Interface edits in a nanobody against a Marinomonas nuclease-like protein

The target was the Phage-Barnase-EndoU-ColicinE5/D-RelE like nuclease 2 domain-containing protein from Marinomonas, possibly represented by a single domain.

Target sequence: MSKRDKSQSQWNELGLDDLRSLEPEQRLPCPGLVNAAHDFDSAFQILLEAFSLESDLDSIKLEAQHIGLIDIKGNDLKHIVEKRSDARERFVYYALTTIQDPFEIWLSDYEDRTQRFQLIGTFESRAQMLVVIAKYENQTLWNFMHTEAKKLNKHRCGKLIFQRKRVIA

Starting nanobody (VHH) sequence: QVQLQESGGGLVQAGGSLRLSCAASERTDSFNNIGWYRQAPGKEREFVATIILFGIKAYADSVKGRFTISRDNAKNTVYLQMNSLKPEDTAVYYCAALDYTEDTRRRYWGQGTQVTVSS

Structure prediction before any mutation:
């Protein structure tokens, strides 16, 4: 139930573009969707396999550009697919691609005094990607969710750590 | 369908190095994940290292800093460079690939190669 601190700088206050107005070259090709699973156990297994985990007891570390190593813990993946109505497992490779090649990274403060990285993934798709990494003793994958560009803008707050620059041939 | 063939295993003294190879019958950059697992006698199979999509590399904590995964797309081959080997690294090492299609998810395994690290 912790909420982001609303007093932080927002993307529009920093003069940044609305994600809906990005040029095509600022979006990555779609990494593809995984077919939705029919239940929680199958959806969880999809996440475990994509992150190369064998069980909820396993963990791995991924190198996330610009923020260093992050922990991926099998047990922490369960809540991502617990709600079956949005079938987030379909977008697991959007999440992995966003970790590797984010459009933006924000460090956001929360009202409980914790911090989280908000990794913004932009794709040639109606769906875009938010990856949230909790910043504790170790940086840990907390959540990912697909969403539309309009709704993704609200997660662009706090300290801008990284923004991918436009590439002009 | 997809065949994975491991090679490069053997006996090595602690502190030594080995390089494992996994030759794939298809391009290695067409898999969602391709990498290495290992299984010691009496233990469950465990993750070692993988390449995800076009470049994300992930390692188990027990091998981070000692093992390096790499890929040569021209040879359809994935490598595991294992340095500073310990007796605890003794296991059968398996190449595995994950290939999602529109209809099904498929996971392929090689037959494994034995690595034995003597003290």
């Amino acid at each position: 139930m912790s909420k982001r601190d609303k007093s932080q700088s927002q993307w529009n206050e920093l003069g940044l573009d609305d994600l809906r107005s990005l040029e095509p070259e600022q979006r990555l090709p779609c990494p593809g969707l995984v077919n939705a699973a029919h239940d929680f156990d199958s959806a969880f297994q999809i996440l475990l396999e994509a992150f190369s985990l064998e069980s909820d007891l396993d963990s791995i570390k991924l190198e996330a550009q610009h923020i260093g190593l992050i922990d991926i813990k099998g047990n922490d993946l369960k809540h991502i697919v617990e709600k079956r109505s949005d079938a987030r497992e379909r977008f697991v490779y959007y999440a992995l691609t966003t970790i590797q090649d984010p459009f933006e990274i924000w460090l956001s403060d929360y009202e409980d005094r914790t911090q989280r990285f908000q990794l913004i993934g932009t794709f040639e798709s109606r769906a875009q990607m938010l990856v949230v990494i909790a910043k504790y003793e170790n940086q840990t994958l907390w959540n990912f969710m697909h969403t539309e560009a309009k709704k993704l803008n609200k997660h662009r707050c706090g300290k801008l750590i990284f923004q991918r620059k436009r590439v002009i041939a | 369908q997809v065949q994975l063939q491991e090679s490069g295993g053997g006996l090595v003294q602690a502190g030594g190095s080995l390089r494992l190879s996994c030759a794939a019958s298809e391009r290695t950059d067409s898999f969602n994940n391709i990498g290495w697992y290992r299984q010691a006698p009496g233990k469950e199979r465990e993750f070692v290292a993988t390449i995800i999509l076009f470049g994300i590399k992930a390692y188990a904590d027990s091998v981070k800093g000692r093992f390096t995964i790499s890929r040569d797309n021209a040879k359809n081959t994935v490598y595991l460079q294992m340095n500073s080997l310990k007796p605890e690294d003794t296991a059968v090492y398996y190449c595995a690939a994950l290939d999602y299609t529109e209809d099904t998810r498929r996971r392929y395994w090689g037959q494994g190669t034995q690595v034995t690290v003597s003290s």

Numbering runs sequentially along each chain and follows no antibody scheme. The site combined helical surfaces around target Glu49 and from Tyr93 to Gln100, a strand from Ser59 to Ala64, and nearby loops. The starting nanobody placed CDR1 and CDR2 against target Tyr93 and CDR3 against Glu49, with further contacts from its framework. All structures were computed, and every verdict on binding came from a predicted score, with nothing measured. Each round edited the best design so far, called the baseline.

1. Leu53Gly + Phe54Leu scored far below the starting design. In CDR2, Leu53 had rested on target Tyr93, while Phe54 only grazed target Gln100. The variant could not be placed reliably. Glycine removes a nonpolar side chain and loosens the backbone, either of which may have hurt, but the two edits were not separated.

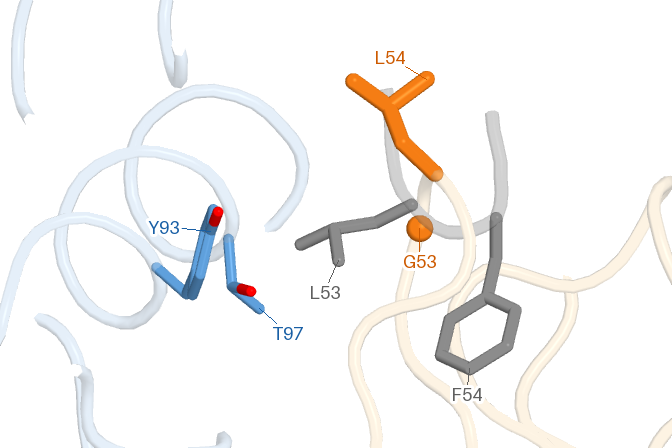
Leu53Gly + Phe54Leu near target Tyr93 and Thr97, with old side chains gray, new ones orange and target residues blue. The close-ups each come from a single predicted structure, whose polar contacts are dashed; the text goes by what most predictions agree on, which may be fewer bonds.

2. Lys57Thr was predicted to bind far worse. Lys57 of CDR2 had made only marginal contact with target Lys61, Leu62 and Glu63, and the threonine variant gave no dependable pose. Such light contacts did not explain so large a loss.

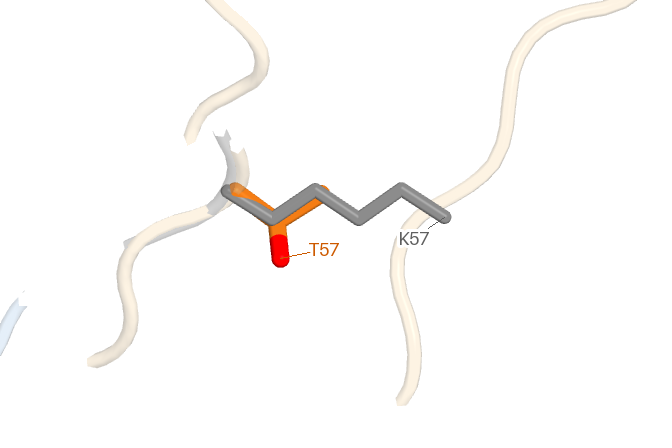
Lys57Thr, with the variant laid onto the baseline pose and no target residue near enough to draw.

3. With Asn32Gln + Phe54Leu + Ala58Tyr, the modelled interface deteriorated sharply. Asn32 of CDR1 had lain against target Tyr93, while in CDR2 Phe54 brushed target Gln100 and Ala58 brushed target Ile60, Lys61 and Leu62. The new binding mode was uncertain. Tyrosine may have been too bulky beside the strand, although any of the edits could have contributed.

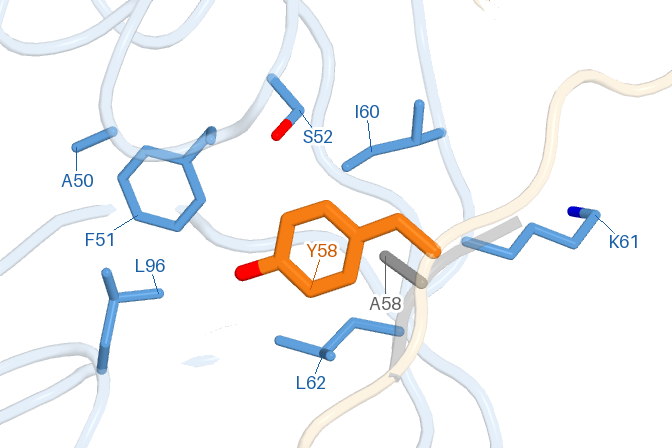
Ala58Tyr among target residues including Phe51, Ile60, Lys61 and Leu62.

4. Ile56Leu greatly increased predicted affinity and became the baseline. This CDR2 residue kept its contacts with target Leu96 and Gln100 and now also reached Leu62 and Ile99. Leucine branches one carbon farther from the backbone than isoleucine, which probably fitted it better between helix and strand. Binder Lys57 also gained a backbone-to-backbone hydrogen bond with target Glu63, binder Phe54 settled against target Thr97, and binder Tyr100 hydrogen-bonded to target Glu49. A backbone hydrogen bond from binder Asp103 to target Asn35 was lost.

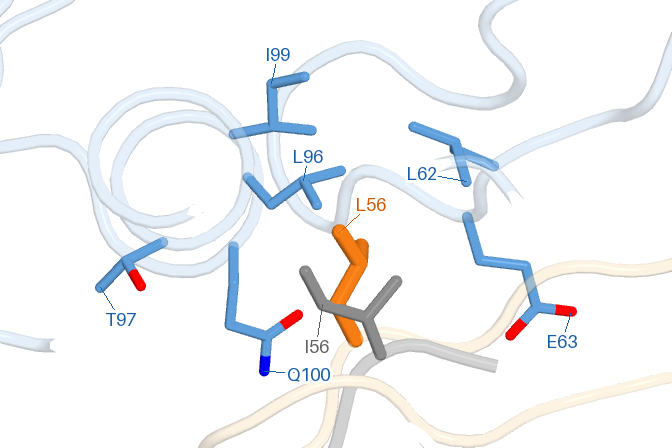
Ile56Leu with target Leu62, Glu63, Leu96, Thr97, Ile99 and Gln100.

5. Phe54Met + Tyr59Asn + Leu98Phe was far inferior to the new baseline by the score. In CDR2, Phe54 had contacted target Thr97, and Tyr59 had paired its backbone with target Lys61 while leaning on Glu63. Leu98 of CDR3 had lain against target Glu49. No trustworthy complex emerged, so the loss of two aromatic rings could not be distinguished from the added bulk in CDR3.

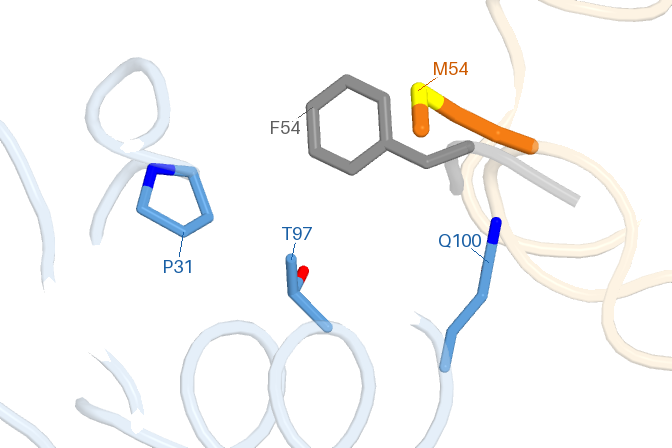
Phe54Met near target Pro31, Thr97 and Gln100.

6. Predicted affinity decreased steeply with Asn32Asp + Ile52Val + Leu98Phe. Binder Asn32 had contacted target Tyr93, Ile52 of CDR2 had spanned target Tyr93 and Leu96, and binder Leu98 had met target Glu49. The variant's placement was unreliable. A new negative charge, a shorter hydrophobic side chain and a larger one were all possible causes.

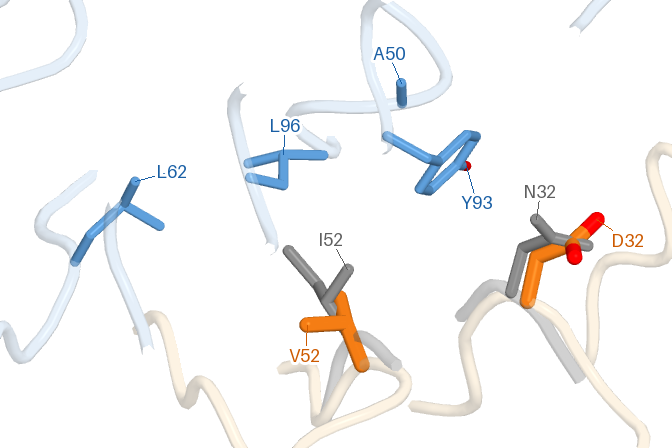
Ile52Val and Asn32Asp laid onto the baseline pose, with target Ala50, Leu62, Tyr93 and Leu96.

7. Asn33Arg + Leu56Ile + Tyr100Ser scored far below the baseline. Asn33 of CDR1 had hydrogen-bonded to target Ser52, Tyr93 and the backbone of Ala50, a compact network that arginine would probably struggle to reproduce. Tyr100 of CDR3 had contacted target Val34, Tyr93 and Glu49, and Leu56Ile reversed the favorable edit of round 4. The variant lacked a credible pose, and the loss could not be apportioned.

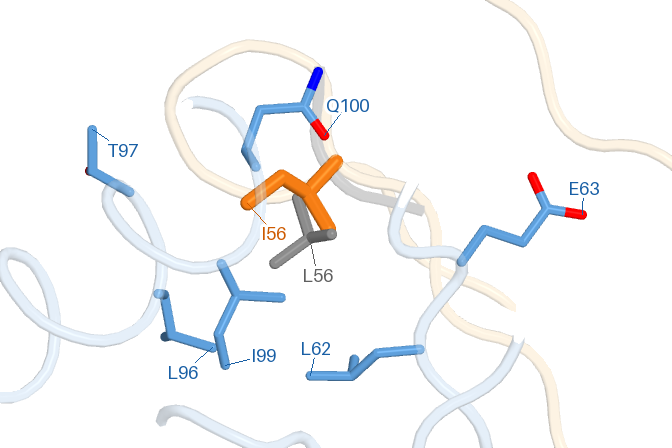
Leu56Ile laid onto the baseline pose, with target residues including Leu62, Leu96, Ile99 and Gln100.

8. Lys57Thr, now in the Leu56 background, was predicted to bind far worse. Thr57 only skimmed target Leu62 and Glu63, and the backbone hydrogen bond to Glu63 disappeared, as did that between binder Tyr59 and target Lys61. Binder Phe54 lost target Thr97, and binder Leu56 lost target Ile99. In this sequence context, the edit apparently unsettled the whole CDR2 segment.

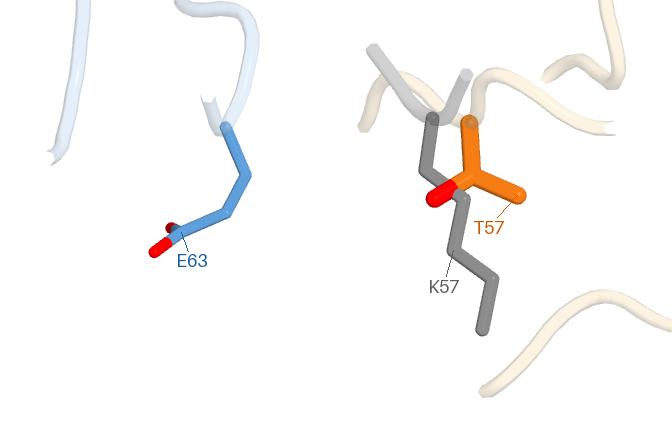
Lys57Thr beside target Glu63.

9. With Phe54Glu + Lys57Thr, the modelled interface improved, and both edits were carried forward. Binder Glu54 exchanged the old Thr97 contact for a backbone hydrogen bond to target Gln100, and Thr57 retained the backbone pairing with target Glu63. Binder Asn33 gained a hydrogen bond to the backbone of target Glu49, and binder Thr50 one to target Ser52, although binder Ile52 and Leu53 left target Tyr93. Only Phe54Glu distinguished this variant from that of round 8, so it accounted for the rescue, perhaps by letting the loop sit differently. Whether threonine added anything remained untested.

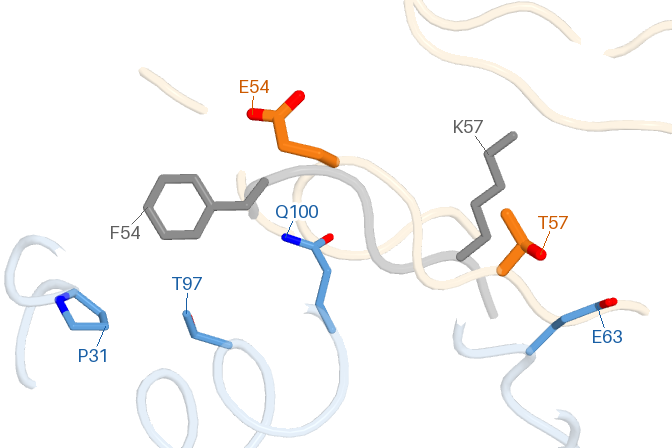
Phe54Glu + Lys57Thr with target Pro31, Glu63, Thr97 and Gln100.

10. Arg107Gly was inferior to this baseline by the score. Arg107 of CDR3 had lightly touched target Glu49 and target Glu54, whereas glycine made no lasting contact. New packing of binder Leu53 on target Tyr93 and binder Arg105 on target Glu49 did not compensate. The contacts explained little, but glycine may have made the base of the loop too flexible.

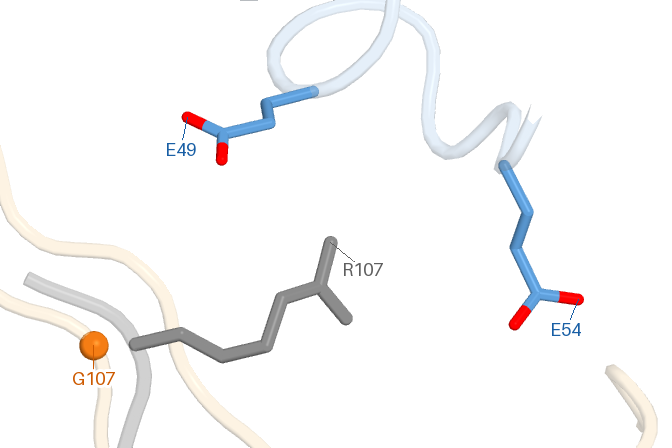
Arg107Gly near the target's Glu49 and Glu54.

11. Glu54Phe + Ala58Met + Arg107Tyr greatly decreased predicted affinity. Binder Glu54 had bonded to target Gln100, Ala58 had fitted against target Ile60 and Leu62, and Arg107 had been peripheral. The variant had no well-defined pose. Methionine may have crowded the strand, but the edits also restored the combination of Phe54 and Thr57 that had fared badly in rounds 2 and 8.

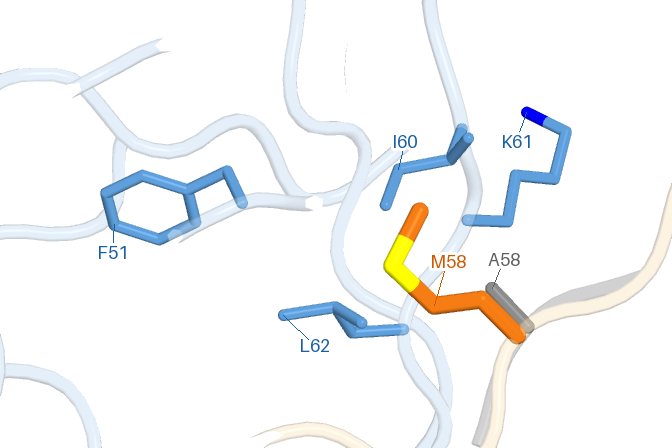
Ala58Met laid onto the baseline pose, with target Phe51, Ile60, Lys61 and Leu62.

12. The modelled interface deteriorated severely with Asn33Leu + Glu54Tyr + Arg105Met. Binder Asn33 had hydrogen-bonded to target Glu49, Ala50, Ser52 and Tyr93, and Arg105 of CDR3 had touched target Ile46 and formed a salt bridge with Glu49. Nonpolar side chains cannot supply those polar interactions, and tyrosine returned an aromatic ring to position 54, beside target Gln100. With no reliable structure for the variant, each remained a plausible cause.

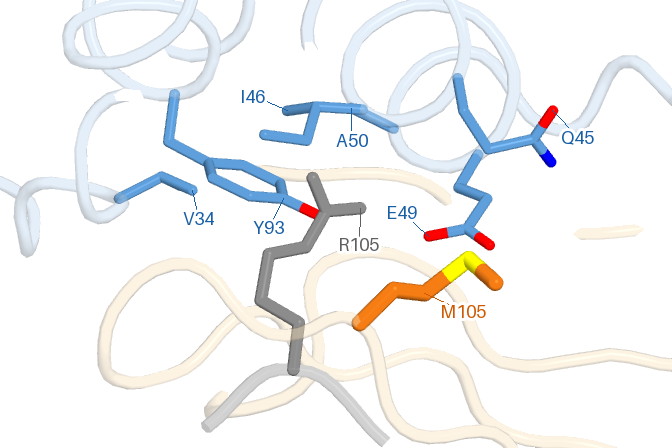
Arg105Met laid onto the baseline pose, with target residues including Val34, Ile46 and Glu49.

13. Leu56Tyr scored far below the baseline. Leucine had nestled among target Ala64, Leu96, Ile99 and Gln100, and the tyrosine variant could not be positioned with confidence. Together with round 4, this suggested a recess selective for shape, poorly suited to either isoleucine or a large ring with a polar tip.

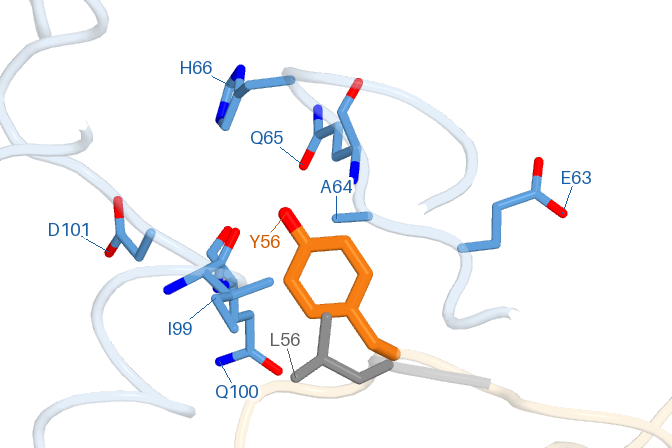
Leu56Tyr laid onto the baseline pose, with target residues including Ala64, Ile99 and Gln100.

14. Ile52Val was predicted to bind far worse. Isoleucine had reached target Phe51 and Leu96, whereas valine, one carbon smaller, kept only Leu96. Hydrogen bonds from binder Asn33, Thr50 and Gly55 to target Glu49, Ser52 and Gln100, respectively, were also lost, despite some new packing elsewhere. The extra carbon probably helped seat the surrounding residues.

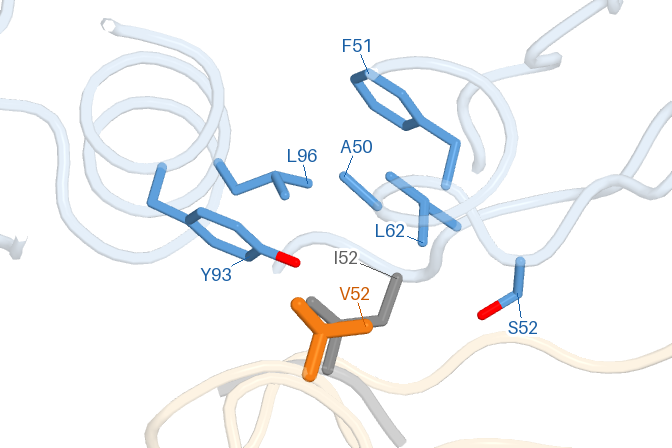
Ile52Val with target Ala50, Phe51, Ser52, Leu62, Tyr93 and Leu96.

15. Asp99Arg + Tyr100Arg + Arg107Glu was superior by the score, and all three CDR3 edits were kept. Tyr100 had rested on target Tyr93; Arg100 preserved that contact, reached target Val34 and formed a salt bridge with Glu49. Arginine's long stem and charged tip plausibly suited this mixed surface, although no variant isolated its effect. Position 99 made no steady contact before or after, and Glu107 gave up the light contacts of Arg107. Binder Tyr59 regained its backbone bond with target Lys61, while binder Asn33 lost its hydrogen bonds to target Glu49 and Tyr93, and binder Thr50 its bond to target Ser52.

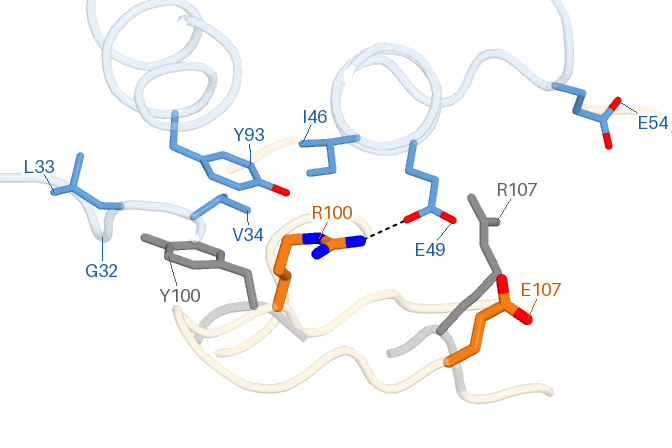
Tyr100Arg and Arg107Glu with target residues including Val34, Glu49, Glu54 and Tyr93.

The best design carried Phe54Glu + Ile56Leu + Lys57Thr + Asp99Arg + Tyr100Arg + Arg107Glu. It scored far above the start, and its interface was predicted with confidence.

Final sequence: QVQLQESGGGLVQAGGSLRLSCAASERTDSFNNIGWYRQAPGKEREFVATIILEGLTAYADSVKGRFTISRDNAKNTVYLQMNSLKPEDTAVYYCAALRRTEDTRREYWGQGTQVTVSS

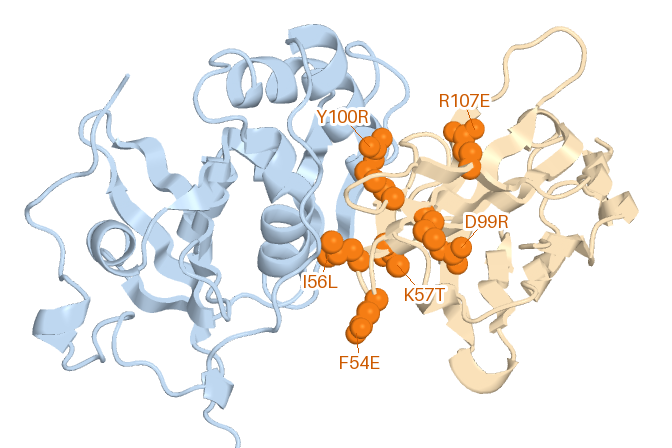
The final complex, with the target pale blue, the binder pale orange and side chains that differ from the start as orange spheres.

The predictions favored a closely fitted aliphatic core in CDR2. Single edits gave the clearest support to binder Leu56, lodged among target Leu62, Ala64, Leu96, Ile99 and Gln100, and to binder Ile52, against target Phe51 and Leu96. Beside this core, the preferred design paired the backbones of binder residues 57 and 59 with target Glu63 and Lys61, keeping a small alanine between them, and it accepted Thr57 only alongside binder Glu54. Less directly, combined edits favored a compact hydrogen-bonding side chain at binder position 33 and arginines at 100 and 105 around target Glu49. The predictions argued against shortening residue 52, reshaping or enlarging residue 56, combining Phe54 with Thr57, and placing glycine at 107. Bulky residues at binder positions 58 and 98 appeared only in poorly scoring combinations, so they too were disfavored, though less certainly.